# Recognition of a Gnk2-homologous domain by a minibinder

A phenylalanine projects from a strand of the target, a Gnk2-homologous domain-containing protein from the Pooideae grasses, and meets two helices of a 75-residue minibinder. Other aromatic and aliphatic side chains surround it, with charged residues nearby.

Target sequence: MQQSWLFLLAVAVSPLATGAYTVDCIDGGGTYKANSTYEANLRRLAAIVPAEISSSNILFAFRGVGSWPNRPRAASHCYMIINSNGTVSSPSASSCAACIAGAFREAERACPYGKKAVVFGHSCRLSLAGFPSAVVFGMA

Starting binder: MKIIDFPMNEEFTDKEEDLAKKFQDTMKKLSNTPPSNTSTISKYIKKGLKIISSFPKKKQKFFLIMLIMVLLRKQ

Predicted complex (target, then binder):
């Protein structure tokens, strides 16, 4: 029976439906060392960015922590959807913050000790390098 | 649902980080401005556009889309 391909389809669809992430580790972006100043600043950045998003109404944040050469920077935003009736849907500030917080964790998991990565979440994008792709939208 | 992407993944310069912070602060002010205060809304839109024009042309689309998102959420 086709149970195994249905399971594979469910797994592929489930990451998109449950907030799964896709990560692009930027080769040539350099690495940092465990217990370094860069790592400490990155941990701080990962706390500050979701907190700022949750407290604002704009669904994006651009922040850096520390000073060169130990200054990780992040650009983050969440998606909006234009519905077929012309109305606009967006995640709440708290849902956006949760998506971005998860994106920071996923970058660390998928790109261990990498300084630069781009993370694509269910409703958000995080760039630990520069400007992410522009916001896109779909019709429901 | 269809997602339209504008692929651009270029690094910040230090000057661009400063501009992005100013843009972000302007967007927070715009977002917090009541819809009835059209003169203040116009002021922050103009300031946002001026900051956007200071970026290289290929980076401007990203910030223009962020501005549009802020305005769409105000309705």
């Amino acid at each position: 029976m086709q149970q195994s391909w249905l399971f594979l389809l469910a797994v592929a669809v489930s990451p998109l439906a449950t907030g799964a992430y896709t990560v692009d580790c930027i080769d040539g972006g350099g690495t940092y060392k465990a217990n370094s100043t860069y790592e400490a600043n990155l941990r701080r950045l990962a706390a500050i960015v979701p907190a700022e998003i949750s407290s604002s109404n704009i669904l994006f944040a651009f922040r850096g922590v520390g000073s060169w050469p130990n200054r990780p920077r992040a650009a983050s935003h969440c998606y909006m959807i234009i519905n077929s009736n012309g109305t606009v849907s967006s995640p709440s500030a708290s849902s956006c913050a949760a998506c971005i917080a998860g994106a920071f964790r996923e970058a660390e998991r998928a790109c261990p000790y990498g300084k630069k990565a781009v993370v694509f979440g269910h409703s958000c994008r995080l760039s630990l390098a520069g400007f992410p792709s522009a916001v896109v939208f779909g019709m429901a | 649902m269809k997602i339209i992407d504008f692929p651009m993944n270029e690094e910040f310069t230090d000057k661009e980080e400063d501009l992005a912070k100013k843009f972000q602060d302007t967007m927070k002010k715009l977002s917090n401005t009541p819809p009835s205060n059209t003169s203040t809304i116009s002021k922050y839109i103009k300031k946002g556009l001026k900051i956007i024009s200071s970026f290289p042309k290929k980076k401007q689309k990203f910030f223009l889309i962020m501005l549009i998102m802020v305005l769409l959420r105000k309705q």

That phenylalanine is target F62. Together with target F60 and F131, it forms the surface covered by binder helices 1 and 3, while the binder's N-terminal strand and loop follow the target's C-terminal segment. All complexes described here are computed models, and all outcomes are predictions drawn from them rather than measurements.

Each mutant is made from, and compared with, the best design so far, called the incumbent. Residues belong to the binder unless identified as the target's.

## The N-terminal loop and the helical face

The mutant K2S, D5K, F6D, N9L is predicted to bind about as well as the starting design, which remains the incumbent. In the N-terminal loop, K5 gives up a salt bridge to target R125, and D6 loses a backbone hydrogen bond to target A134. The pose shifts, and L9 settles against target I26, V118 and S127. This new packing may offset the losses.

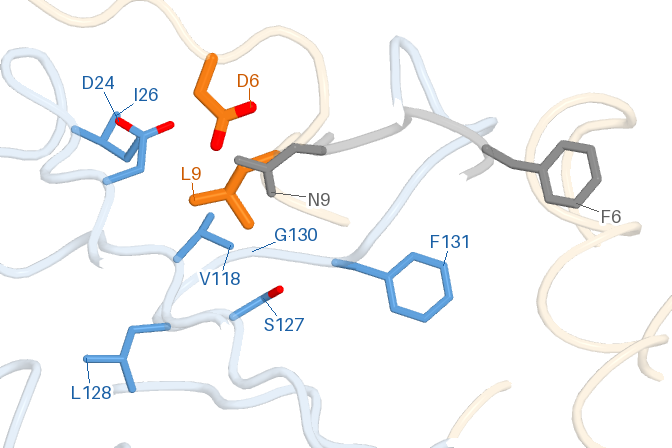
N9L and F6D near target I26, V118 and S127, with old side chains in gray, new ones in orange and target residues in blue. These views use one predicted model apiece and draw its polar contacts as dashes; the discussion ignores those that don't recur across predictions.

With P7G, E10K, K28R and V70F, the modelled interface deteriorates sharply. Loop position 10 loses its backbone hydrogen bond to target F131. On helix 1, R28 keeps the lysine's charge but not its salt bridge to target E52, and on helix 3, F70 leaves the valine's place against target I58. Because the pose also shifts, no single mutation can be blamed.

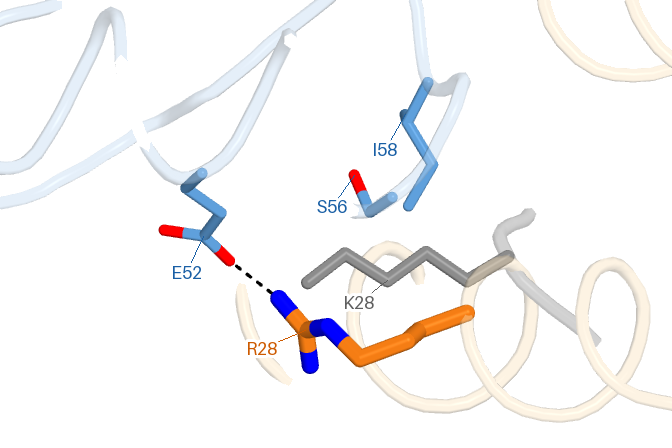
K28R beside target E52, S56 and I58.

Combining D5T, F6H, M8V and M69D gives a poorer predicted binder. The loop loses its salt bridge to target R125, its backbone bond to target A134 and the packing of M8 against target F131. On helix 3, D69 still meets target M80, but a carboxylate is probably a less suitable neighbour for that nonpolar side chain than methionine is.

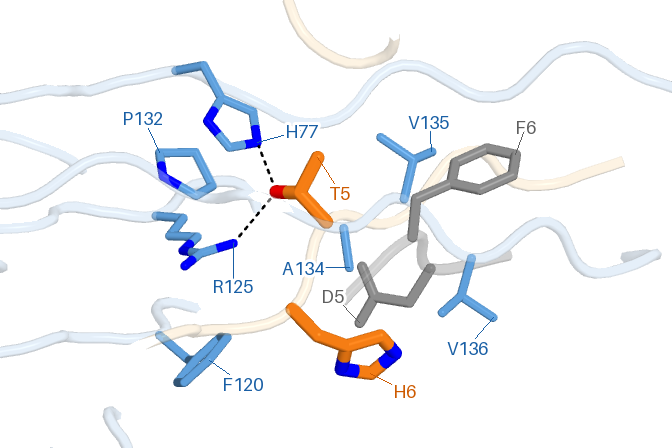
D5T and F6H near target F120, R125 and A134, with the old binder superimposed on the new pose.

## The middle of helix 1

The pair I3T and Q24N is predicted to bind worse. T3 preserves the strand's contact with target V136. In the incumbent, Q24 hydrogen-bonds both to target E52 and to the backbone of target F62. Asparagine, one methylene shorter, keeps only the bond to target E52, which suggests that the amide needs glutamine's reach to serve both partners.

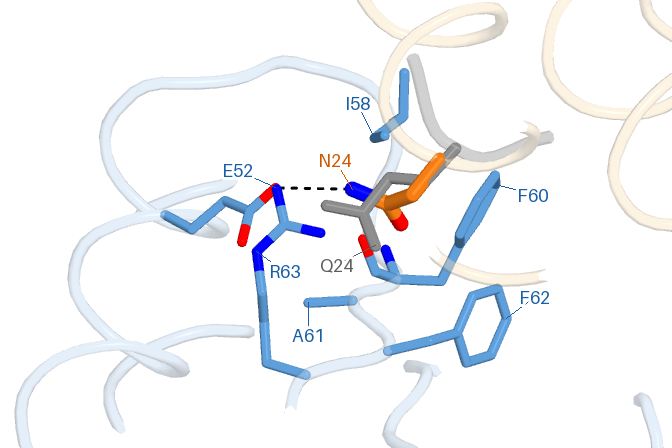
Q24N among target E52, F60, A61 and F62.

M8F with Q24L is far inferior by the score. Leucine lies against target E52, I58 and F60, but its side chain cannot replace the glutamine's hydrogen bonds. F8 finds no lasting partner where methionine touches target F131, and the pose shifts. Both substitutions at position 24 are consistent with a polar anchor there, although neither is tested alone.

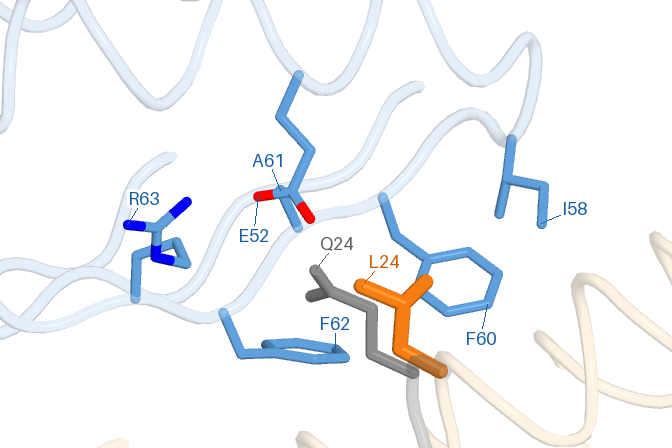
Q24L with target E52, I58, F60 and F62.

## The basic rim and the aromatic surface

When E11R and F55Y are introduced, the modelled interface deteriorates. Reversing the charge at loop position 11 removes a salt bridge to target K116, and the arginine may be repelled by this basic region. Y55, in the loop before helix 3, no longer rests against target F131 as phenylalanine does.

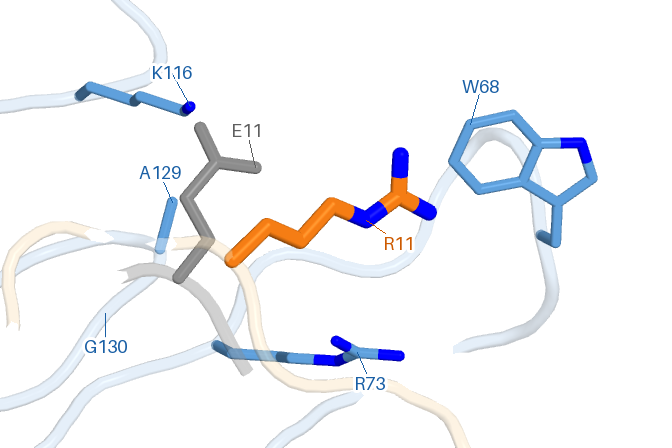
E11R in the vicinity of target R73, K116 and A129.

The mutant N9L, E17L, A20P, K59F is a much poorer predicted binder. L17 still touches target R73 but lacks the glutamate's salt bridges to target R71 and R73, and F59 loses the lysine's contact with target F131. P20 remains against target F62, though proline lacks a backbone NH and may distort helix 1. In the shifted pose, new packing of L9 around target A74 and L128 is apparently insufficient compensation.

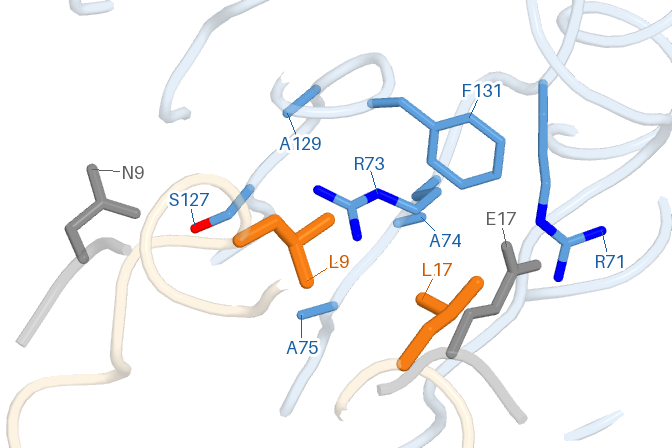
E17L and N9L with target R71, R73, A74 and A129.

D5E together with A20N is predicted to bind far worse. E5 keeps its charge yet loses the salt bridge to target R125, and M8 parts from target F131. N20 actually gains a hydrogen bond to the backbone of target F62, so the contacts do not readily explain so large a decline. One possibility is that a larger, polar residue fits poorly where alanine lies against the ring.

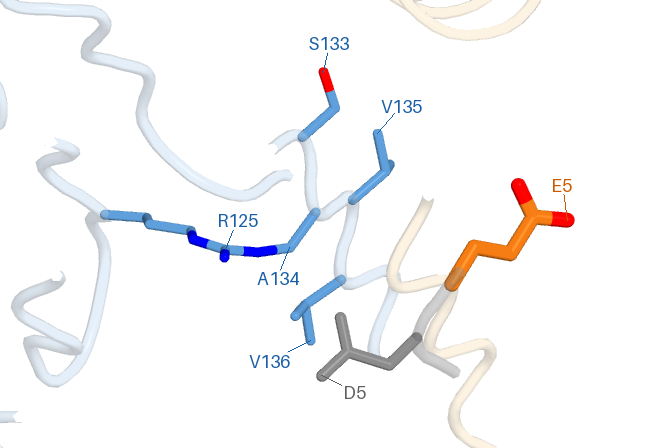
D5E near target R125, S133, A134 and V136.

The combination of F23N and R73W proves greatly inferior by the score. In the incumbent, F23 on helix 1 meets target F60, while binder R73 on helix 3 lies along target L59 and M80 and hydrogen-bonds to target S90 and the backbone of target N57. The mutant cannot be placed reliably on the target, so its contacts are unknown. Losing either set of interactions could contribute.

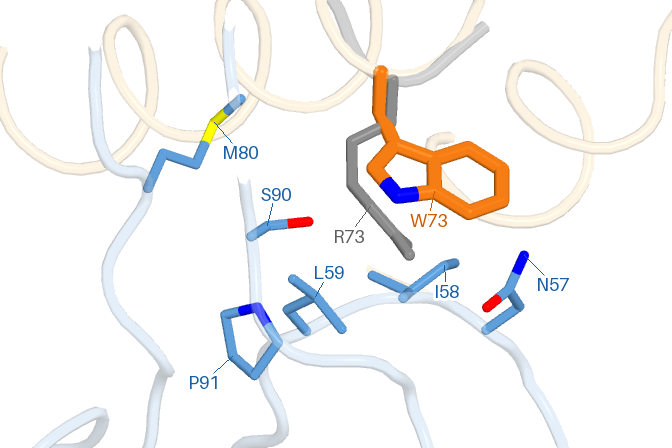
R73W with target N57, L59, M80 and S90.

With E17L and K21Q, both on helix 1, the modelled interface improves. L17 exchanges the glutamate's salt bridges for packing against target F62, R63 and R73, and E11 now pairs with target R73. Q21 removes a positive charge close to target R71 and hydrogen-bonds to the backbone of target F62. Relief of repulsion and broader packing plausibly both help, but E17L also occurs in a much poorer mutant and cannot be credited alone. This pair is carried forward in the new incumbent.

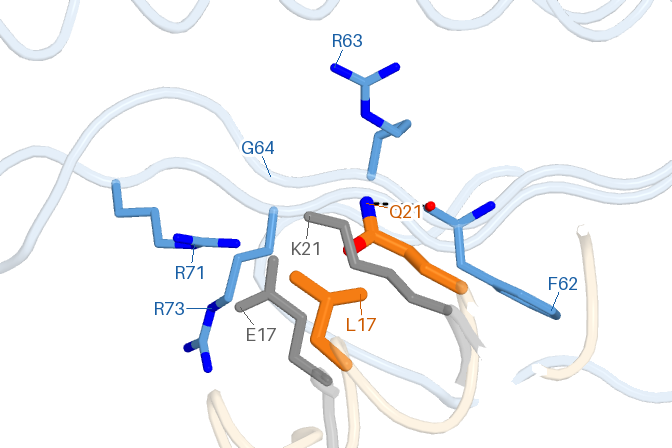
E17L and K21Q beside target F62, R63, R71 and R73.

Adding E11D, F12I, F62Y and M66L yields a better predicted binder. D11 retains the salt bridge to target K116, though not that to target R73. I12 trades the phenylalanine's contacts with target F62, R73 and A75 for packing and a backbone hydrogen bond at target A129.

On helix 3, binder Y62 keeps a ring against target F62 and adds a hydrogen bond to target H77, illustrating how tyrosine can serve nonpolar and polar neighbours at once. L66 spans target F60 and F62, whereas methionine touches target F60 and V135. The individual contributions cannot be separated, and all four mutations pass into the incumbent.

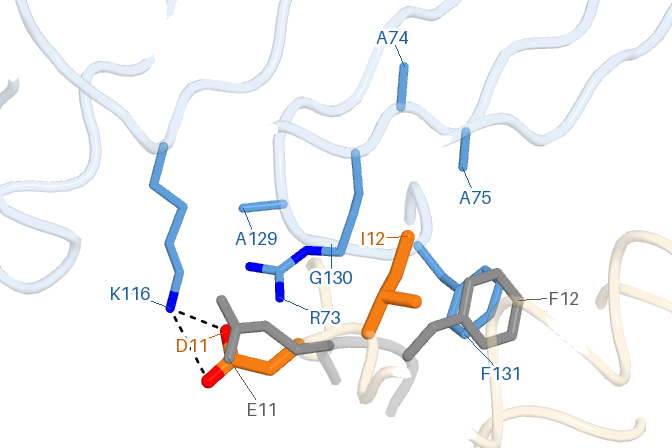
F12I and E11D with target R73, K116, A129 and F131.

## The N-terminal strand

K2I with D5P leaves predicted binding essentially unchanged, and the incumbent stays. I2 loses the backbone hydrogen bond between K2 and target M139. D5 only grazes the target in this incumbent, so proline has little contact to forfeit. This end of the binder appears to tolerate some loosening.

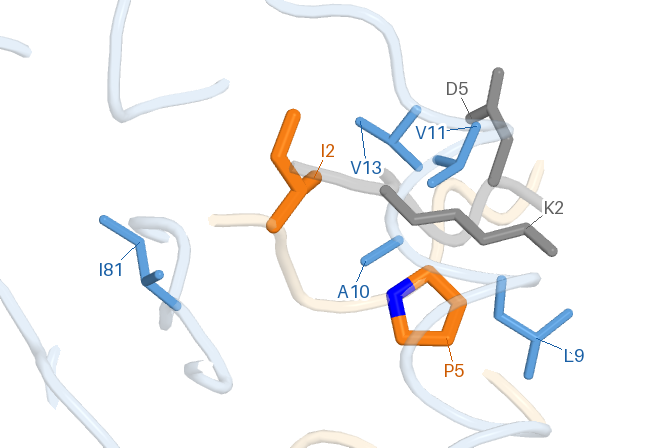
K2I and D5P with target L9, A10, V11, V13 and I81, the old binder overlaid on the new pose.

## Helix 3 and its neighbours on helix 1

The mutant P7S, N9K, A20K, R73Y is predicted to bind much worse. K9 abandons the asparagine's hydrogen bond to the backbone of target F131. K20 still meets target F62, but it, I12 and E16 all lose their packing against target F131, perhaps because lysine needs more room than alanine. Y73 stays on target L59 and M80 and bonds to the backbone of target A93, while losing the arginine's bonds to target N57 and S90.

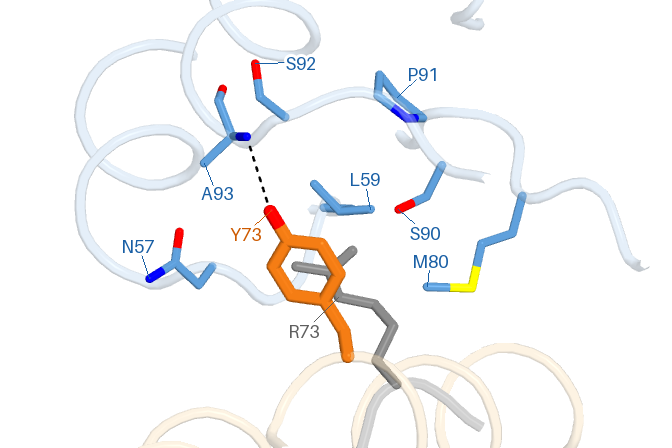
R73Y among target N57, L59, M80, S90 and A93.

A20P paired with Y62F is inferior by the score. Removing the tyrosine hydroxyl eliminates the hydrogen bond to target H77, although the ring still touches that residue. P20 keeps contact with target F62 but not target F131, and I12 loses its backbone bond to target A129. The missing hydroxyl and a proline within the helix are both plausible causes.

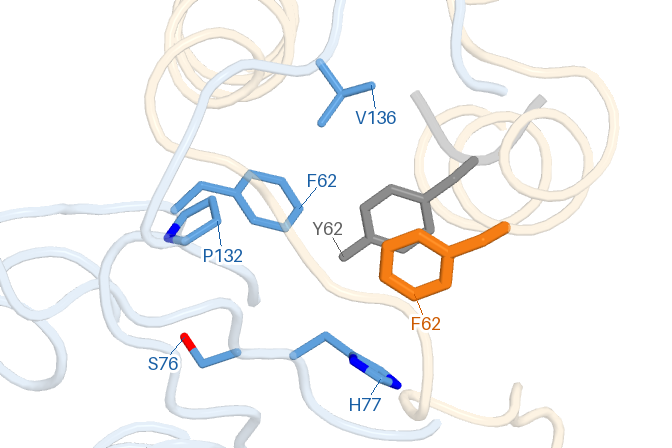
Y62F beside target F62, H77 and P132.

After M1L, I4M, E16L and R73K, the modelled interface is about as good as before, and the mutations are not retained. The N-terminus loosens, losing a backbone bond to target F137, while L16 preserves contact with target F131. K73 lies along target L59 and M80 without the arginine's hydrogen bonds. A long, positively charged side chain may therefore suffice here, although a new salt bridge from D14 to target R73 could mask a cost.

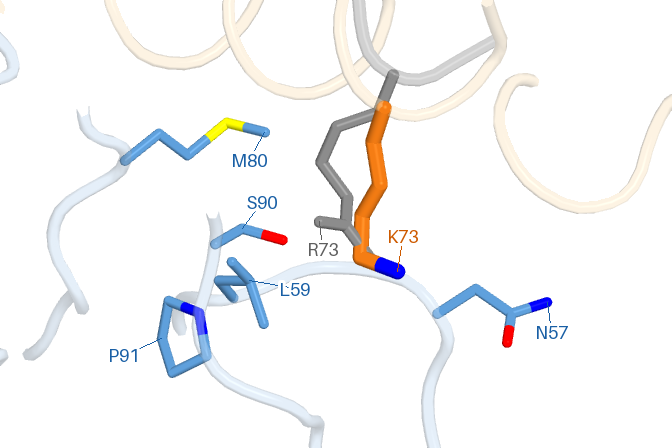
R73K near target N57, L59, M80 and S90.

F6R, F23H, L66T and R73F together make a far poorer predicted binder. R6 loses the backbone bond to target S133, H23 withdraws from target F60, and the smaller T66 reaches target F60 but not target F62. F73 touches target M80, V88, S89 and S90 without hydrogen bonding. Thinner nonpolar cover over the target's rings is a likely contributor, as is the loss of the arginine.

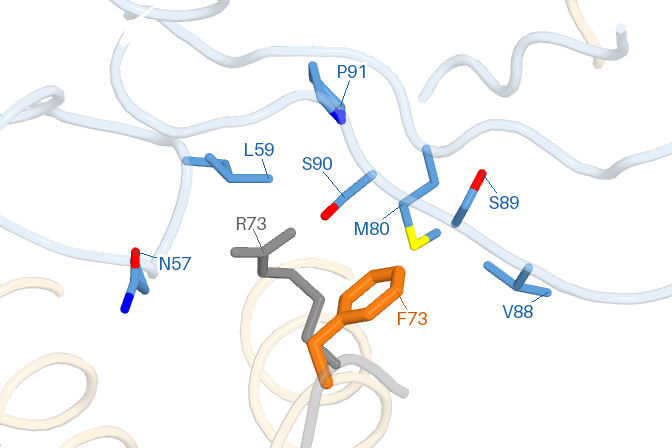
R73F with target M80, V88, S89 and S90.

## The interface as a whole

The best design is predicted to bind better than the starting one and carries E11D, F12I, E17L, K21Q, F62Y and M66L.

Final binder: MKIIDFPMNEDITDKELDLAQKFQDTMKKLSNTPPSNTSTISKYIKKGLKIISSFPKKKQKYFLILLIMVLLRKQ

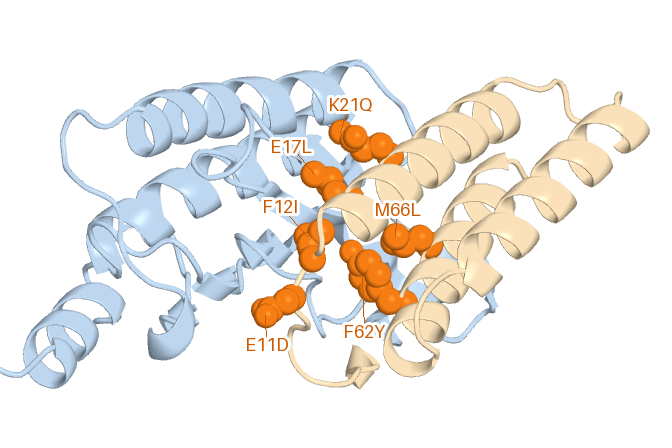
The whole final complex, with the target in pale blue, the binder in pale orange and side chains that differ from the start as orange spheres.

This complex is modelled with confidence, but every mutant combines several changes, so preferences at single positions remain inferences. The predictions favor nonpolar cover over target F60, F62 and F131, supplied by binder I12, L17, F23, F55, F63 and L66, with a small alanine at position 20.

Around that core, they favor well-placed polar groups: glutamines at 21 and 24 to reach the backbone of target F62, tyrosine at 62 for target H77, an acidic residue at 11 for target K116, and arginine or lysine at 73 along target L59 and M80. The first few binder residues appear more permissive.

The changes to avoid, by the same predictions, are proline or larger side chains at 20, polar replacements at 23, a shorter or nonpolar residue at 24, aromatic rings at 73, and positive charge at 11 or 21, where the binder faces the target's basic rim.